Minibinder variants against an IS200/IS605 family transposase

The target is a bacterial IS200/IS605 family transposase, possibly a single domain of it: MGYIHYGSHTVYDIQYHIVWTTKYRYKILHGKVAERLRELIRQGCEARNIKIVRGSIGKEHVHLLVSCPPNIAPSKLLQYLKGRSSKMLQEEFKELRQRYWGQHLWASGYFCRTVGTVTEETIKQYIENQDNGRDDETFKIVKD

The starting minibinder has 63 residues: QTARERAEEGLTLLEIALETAREWYPDDPKLVAEYERLYRQAARAVRDGDPDVSDFRIDDDDQ

Folding the sequences together gives this model.
Amino acid sequence: MGYIHYGSHTVYDIQYHIVWTTKYRYKILHGKVAERLRELIRQGCEARNIKIVRGSIGKEHVHLLVSCPPNIAPSKLLQYLKGRSSKMLQEEFKELRQRYWGQHLWASGYFCRTVGTVTEETIKQYIENQDNGRDDETFKIVKD
Amino acid sequence: QTARERAEEGLTLLEIALETAREWYPDDPKLVAEYERLYRQAARAVRDGDPDVSDFRIDDDDQ
Repeated sequence: MGYIHYGSHTVYDIQYHIVWTTKYRYKILHGKVAERLRELIRQGCEARNIKIVRGSIGKEHVHLLVSCPPNIAPSKLLQYLKGRSSKMLQEEFKELRQRYWGQHLWASGYFCRTVGTVTEETIKQYIENQDNGRDDETFKIVKD
Repeated sequence: QTARERAEEGLTLLEIALETAREWYPDDPKLVAEYERLYRQAARAVRDGDPDVSDFRIDDDDQ
């Protein structure tokens, strides 16, 4: 487990802006499906000590701002989140399984860009905001 | 999936990212401007067929 050192500040986390979409951009992420997806994303991030700084589930896309320890590649996080959520949602919601026939729910591509780092100074705000996206204001499901 | 289809998917992803960056970072015009530049770069690549708009795509490996 390593950290990148910048100047006189130690970097503890790297923040990533991540976006991915449903395959064919079908507008399936609403109601109980969206609520379950949010829960699955929270679980996957929590298990990996990854904080959801902010997030949004639109009807056909997911948008996350996450804070990751430097040793965790966001591509691996996404591989897990996309794979597990595709499987679980199709097992739990028959309309999705009928529409996708057990195939991948998500388009294969994603956007990911580093947008910041967590340093000693940033950690005070980070500690004070340790909800891990657990309320509706931090990790939203977008209505119409 | 063809190279053009991947470039168009990347453009769509950047469009979504830019829209949300404007919402999430109203106080950081330099960050938003970077996203706007990336979007314009991706749009030019799609128009001109330039594959340099590299993607961060990974295949799903169902867990």

The site is mostly a face of beta strands, carrying the target's H17, V19, R54, H61, H63, L65, F111, R113 and V115, along with the target loop from A107 to Y110. The binder's first helix lies against it through L13, L14, I16, A17, T20 and W24, its second helix adds E34, Y35 and L38, and its tail reaches target Y110 and Q79. None of these binders has been made or tested, and all structures and binding effects are predictions. Each step modifies the running best and is compared with it.

Step 1 is E9->L/Y35->V. Binder E9 hydrogen-bonds to the backbone of target G109, while binder Y35 hydrogen-bonds to target H17 and rests against H17, F111 and R113. With this pair, predicted binding weakens. The variant cannot be placed reliably on the target, so its contacts are unknown. Neither new side chain can form a hydrogen bond, and either loss could matter.

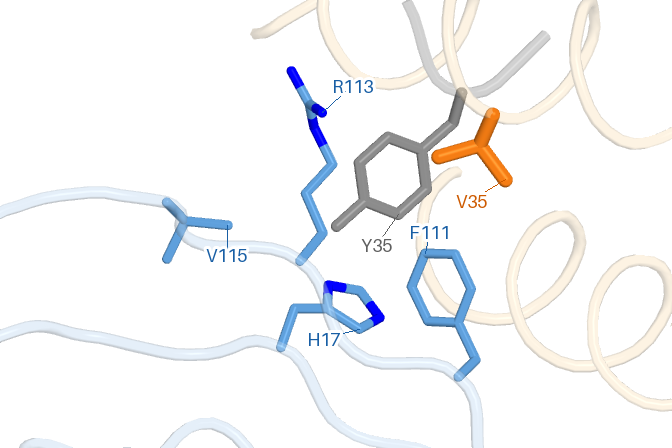
Binder Y35->V, with the old side chain in gray, the new one in orange, and target H17, F111, R113 and V115 in blue. The close-ups each come from a single predicted structure, whose polar contacts are dashed; the text follows the consensus of the predictions, so the two can differ.

Step 2 is D62->H, at a tail residue that grazes target H104. All told, the variant is predicted to bind no differently, and it is set aside. The histidine finds no lasting partner, suggesting that this position contributes little.

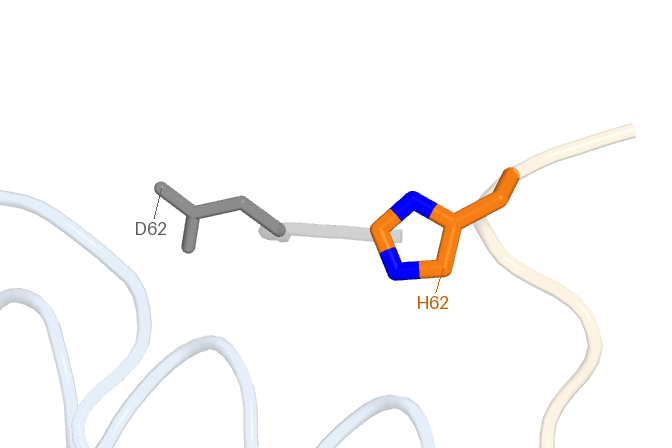
Binder D62->H, with the old binder laid onto the new pose and no target residue near enough to draw.

Step 3 is W24->D/D61->T. Binder W24 covers target R54, G55, H63, L64 and L65, and binder D61 hydrogen-bonds to target Q79. The pair appears inconsequential for modelled binding and is not kept. The aspartate only skims target R54 and H63, the threonine skims Q79, and the hydrogen bonds from binder E9 and T20 disappear. The contacts do not explain why such losses are tolerated.

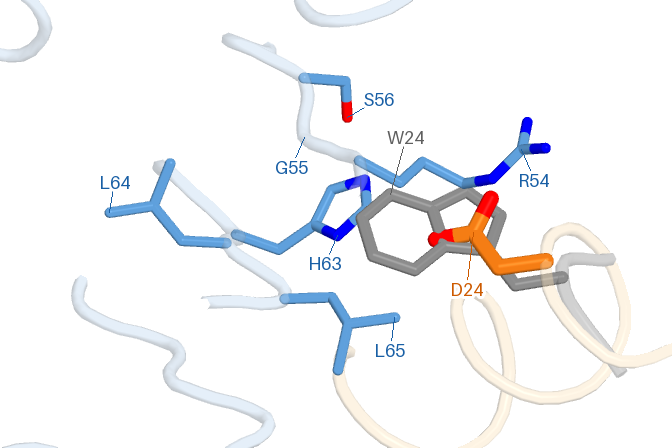
Binder W24->D beside target R54, G55, S56, H63, L64 and L65.

Step 4 is I16->L, where the first helix meets target V19 and H61. What this does, basically, is boost predicted binding, and the variant becomes the running best. Leucine touches the same two residues. It branches farther from the backbone than isoleucine, which may suit both the helix and the shape of this patch.

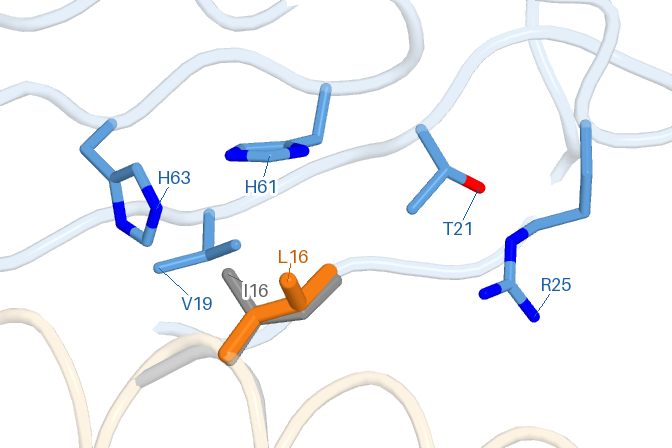
Binder I16->L among target V19, T21, R25, H61 and H63.

Step 5 is Y35->V alone, replacing the ring that lies against target H17, F111 and R113. With this substitution, computed binding weakens sharply. No dependable binding position emerges. Valine has neither the tyrosine's reach nor its hydroxyl for target H17, so the second helix probably loses an anchor.

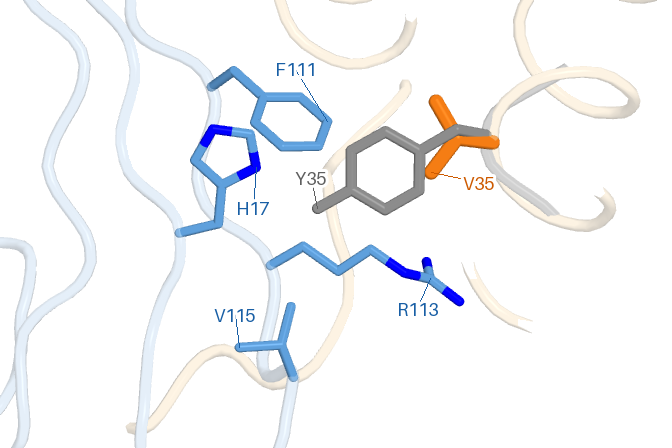
Binder Y35->V, with the variant laid onto the earlier design's pose beside target H17, F111, R113 and V115.

Step 6 is L14->M/D59->S. Binder L14 leans on target F111, and D59 in the binder's tail leans on target Y110. All told, the variant is expected to bind more strongly, and both substitutions carry forward. Methionine keeps the F111 contact, while serine brushes target S108, G109 and Y110. A flexible side chain may fit the aromatic ring better, or the acidic tail may benefit from shedding a charge; the two effects are not separated.

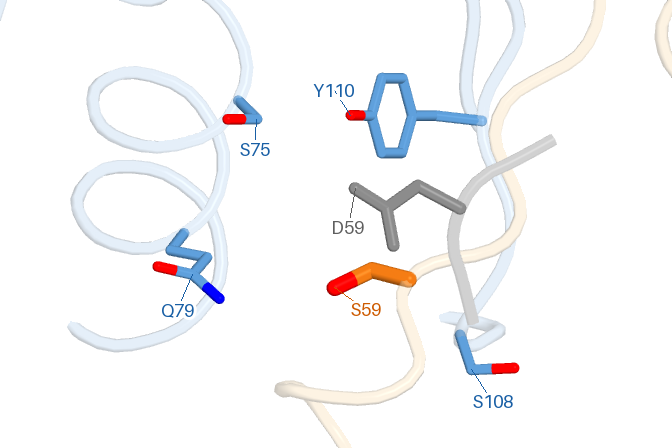
Binder D59->S near target S75, Q79, S108 and Y110.

Step 7 is L16->V, at the leucine facing target V19 and H61. It appears severely detrimental to predicted binding, so leucine stays. Valine still reaches both residues, but it is shorter and, like isoleucine, branches next to the backbone. Looser packing and a less stable helix would fit the order of leucine, then isoleucine, then valine.

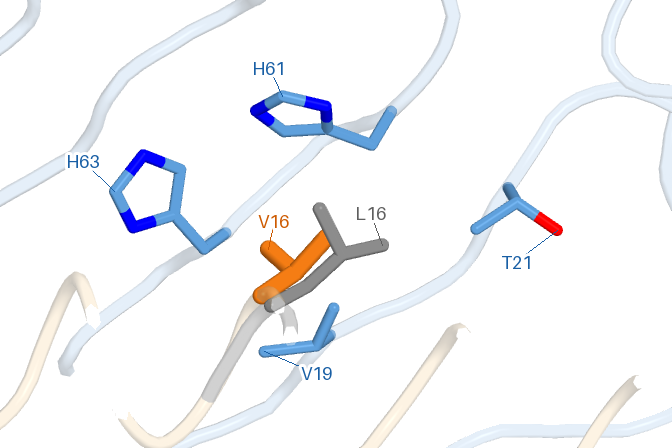
Binder L16->V facing target V19, T21, H61 and H63.

Step 8 is D61->E, lengthening the tail residue that hydrogen-bonds to target Q79. Basically, this leaves modelled binding as it was, and aspartate stays. Glutamate gives up that bond for a light touch on target S108. As in step 3, the bond seems dispensable.

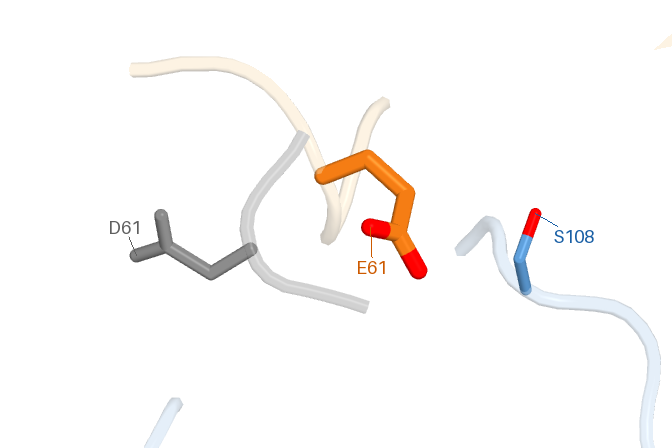
Binder D61->E near target S108, with the old binder laid onto the new pose.

Step 9 is W24->E/S59->W. The binder's tryptophan spans target R54, G55 and H63 to L65, while its serine lightly meets target S108 to Y110. With these substitutions, predicted binding weakens greatly, and both are dropped. Glutamate forms salt bridges with target R54 and K140 and a backbone hydrogen bond to R54. The new tryptophan rests on target Y110, and binder T20 loses its bond to target H63. Since an acid at binder position 24 is tolerated in step 3, bulk at 59 may be the problem, but neither substitution is isolated.

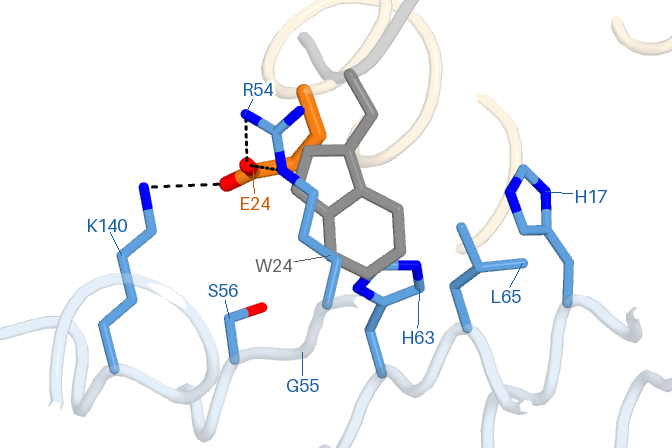
Binder W24->E with nearby target residues, including R54, H63, L65 and K140.

Step 10 is Y25->F, in the loop after the first helix, where tyrosine makes only glancing contact with target L65 and V115. All told, this variant is predicted to bind more strongly and becomes the running best. Phenylalanine settles against both residues, and binder W24 gains contact with target H17. Removing the hydroxyl probably lets the ring sit closer to this nonpolar patch without burying a polar group.

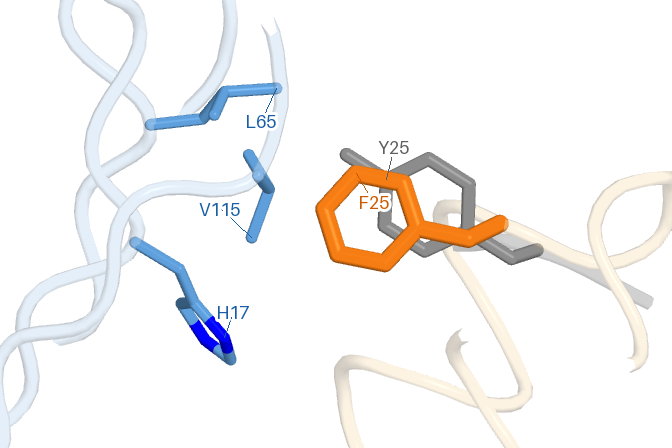
Binder Y25->F beside target H17, L65 and V115.

Step 11 is T12->I/R57->P. Binder T12 lies against target R25, and binder R57 against target Y110. The pair appears inconsequential for computed binding and is not kept. Isoleucine retains the R25 contact, while proline meets target F111 and pairs its backbone with target C112. The tail gains further contacts with target Y110, F111 and K82, but binder E34 loses its salt bridge to target R113. The gains and the loss may cancel.

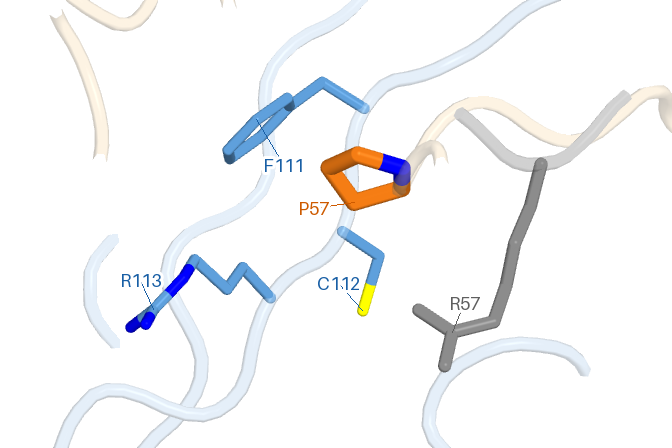
Binder R57->P near target F111, C112 and R113, with the old binder laid onto the new pose.

Step 12 is A43->V, at a second-helix position with no persistent target contact. In effect, predicted binding stays as it was, and so does the running best. Valine does not engage the target either, which likely accounts for the result.

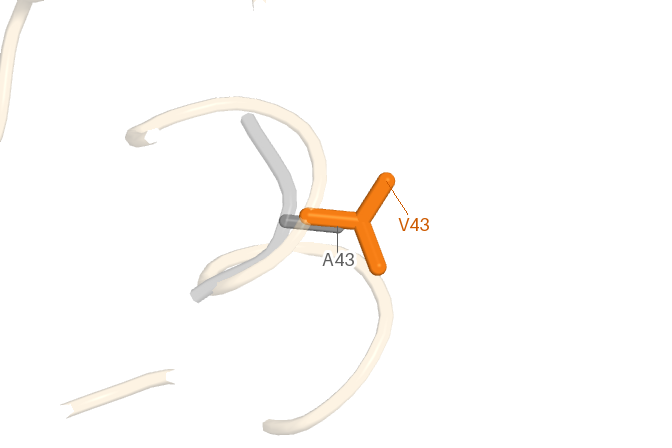
Binder A43->V, with no target residue close enough to draw.

Step 13 is E9->D/L16->F. Binder E9 bonds to the backbone of target G109, and binder L16 sits against target V19 and H61. With this pair, modelled binding weakens, and neither is kept. Aspartate makes no lasting contact, and phenylalanine leaves V19 to lie against target T21, R25, E60 and H61. Binder L13 loses target G109, and binder E34 loses its salt bridge. The acid may be too short, the ring too large, or both.

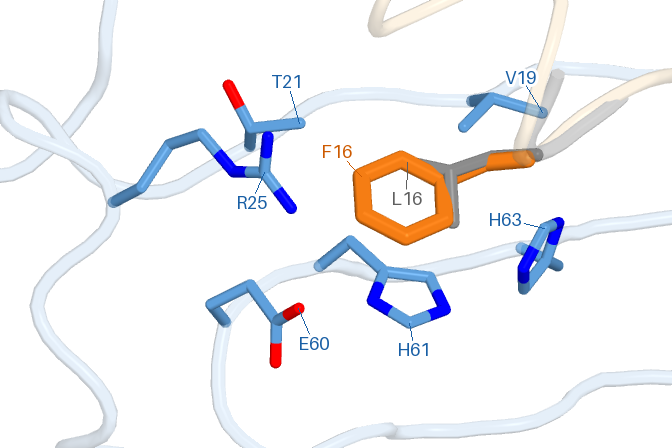
Binder L16->F among target V19, T21, R25, E60, H61 and H63.

Step 14 is A43->V/R57->F. The alanine has no regular target partner, and the arginine rests on target Y110. All told, the variant is expected to bind more strongly, and both substitutions carry forward. Valine stays clear of the target, while phenylalanine lies on target G109. Binder L13 trades G109 for target W20 and F111, and binder Q1 hydrogen-bonds to target S108. Since A43->V alone is neutral in step 12, the phenylalanine is the likely cause, perhaps because a flat ring fits well over glycine.

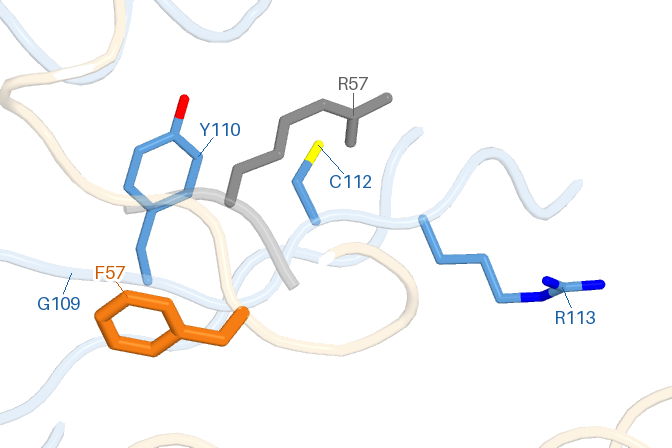
Binder R57->F near target G109, Y110, C112 and R113.

Step 15 is L38->Y, at a second-helix residue that now only grazes target R113. It appears detrimental to predicted binding and is dropped. Tyrosine makes no firmer contact. Binder F56 gains contacts with target F111 to R113, but the new contacts of binder Q1 and L13 from step 14 vanish. The larger ring may shift how the binder sits.

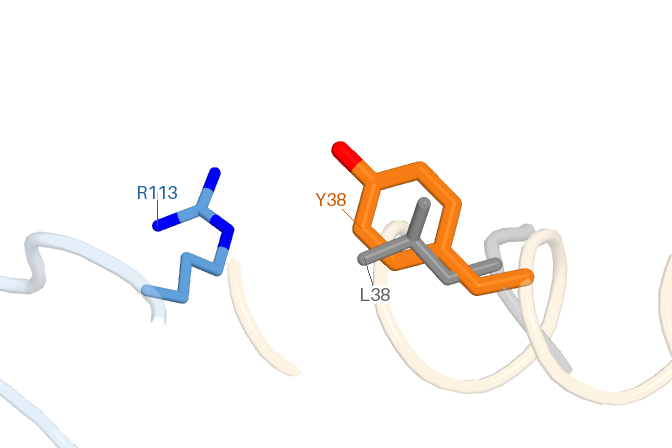
Binder L38->Y beside target R113.

Step 16 is L13->H/I58->V. Binder L13 nestles among target V19, W20, Y110 and F111, while binder I58 leans on Y110 and pairs with its backbone. What the pair does, basically, is leave computed binding unchanged, and it is not kept. Histidine meets target W20, T21 and Y110, and valine preserves both Y110 interactions. New contacts from binder F56 may offset those lost by binder Q1, E23 and E34.

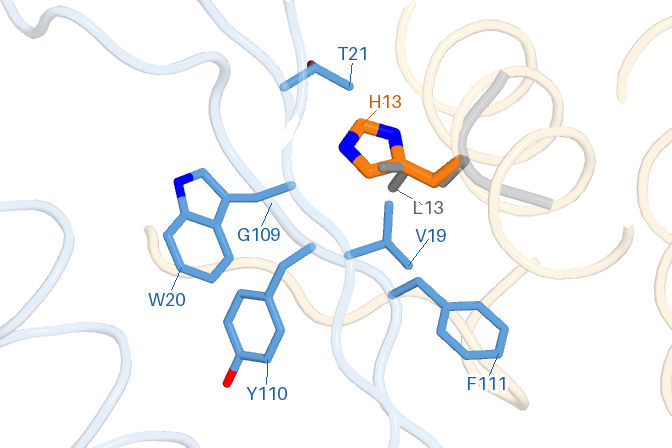
Binder L13->H among target V19, W20, T21, G109, Y110 and F111.

Step 17 is E9->M/L13->Y. Binder E9 by now only skims target A107 to G109, and binder L13 contacts target V19, W20, Y110 and F111. With these substitutions, predicted binding weakens, so the running best stands. Methionine rests on target S108, while tyrosine leaves V19 and hydrogen-bonds to the target backbone at S108 and G109. The tail gains bonds too, but binder Q1, E23 and W24 lose their links to target S108, R54 and H17, respectively. Accommodating the new side chains may disturb the rest of the first helix.

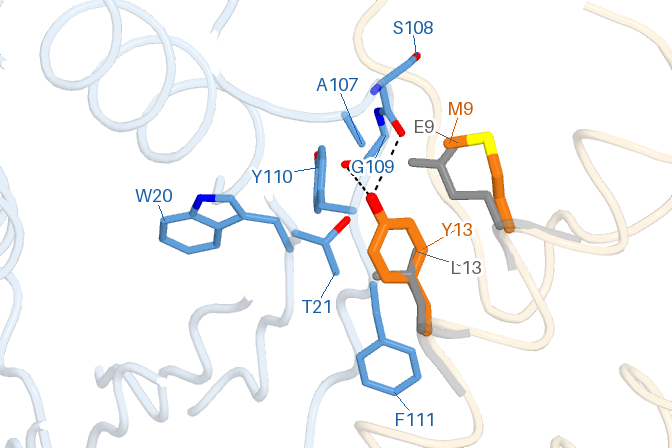
Binder E9->M/L13->Y beside target W20, T21 and A107 to F111.

Step 18 is T12->S/V32->L. Binder T12 touches target R25, while V32 in the binder's second helix has no stable target contact. All told, the variant is predicted to bind no differently and is not kept. Serine hydrogen-bonds to R25, leucine stays off the target, and binder L13 loses target F111. A polar contact with R25 seems to serve about as well as packing.

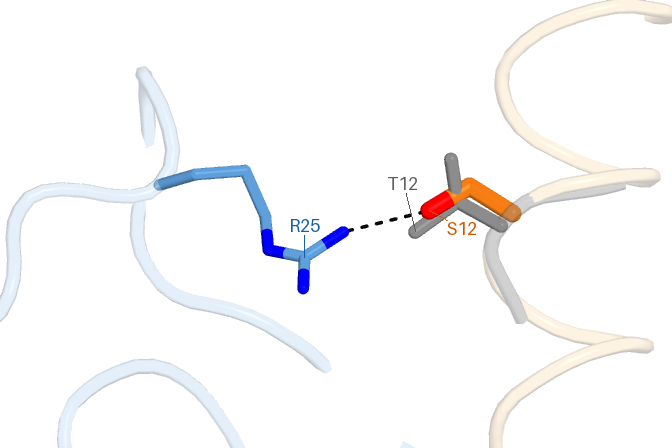
Binder T12->S beside target R25.

The best design overall comes from step 14. It carries L14->M/I16->L/Y25->F/A43->V/R57->F/D59->S, has a confidently modelled interface, and is predicted to bind far better than the start: QTARERAEEGLTLMELALETAREWFPDDPKLVAEYERLYRQAVRAVRDGDPDVSDFFISDDDQ

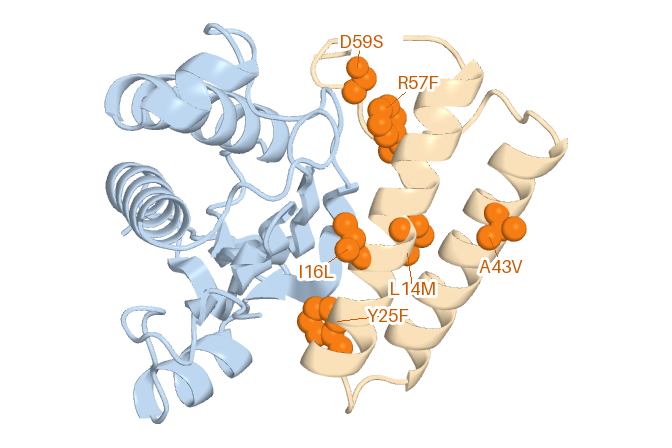
The whole final complex, with the target in pale blue, the binder in pale orange, and side chains that differ from the start as orange spheres.

The predictions favor a largely nonpolar binder face over the target's strands. The clearest preferences are leucine at binder position 16 against target V19 and H61, tyrosine at 35 against target H17, F111 and R113, and phenylalanine at 25 against target L65 and V115. Phenylalanine at 57 probably helps over target G109, while binder M14 and S59 are supported only as a pair. Around this core, binder T20 hydrogen-bonds to target H63, binder E23, E34 and D60 form salt bridges with target R54, R113 and K82, and the tail's backbone pairs with target S108 and Y110. Binder L13 and W24 make broad contacts, yet each is replaced in one paired variant without predicted cost. Binder positions 12, 32, 43, 61 and 62 look tolerant.

The predictions argue most clearly against valine at binder position 16 or 35, and also against tyrosine at 38. Large rings at 13, 16 and 59, glutamate at 24 and replacements for binder E9 deserve caution, although each appears only alongside another substitution. Overall, the modelled interface favors side chains that fit closely over those that merely add bulk or polar contacts.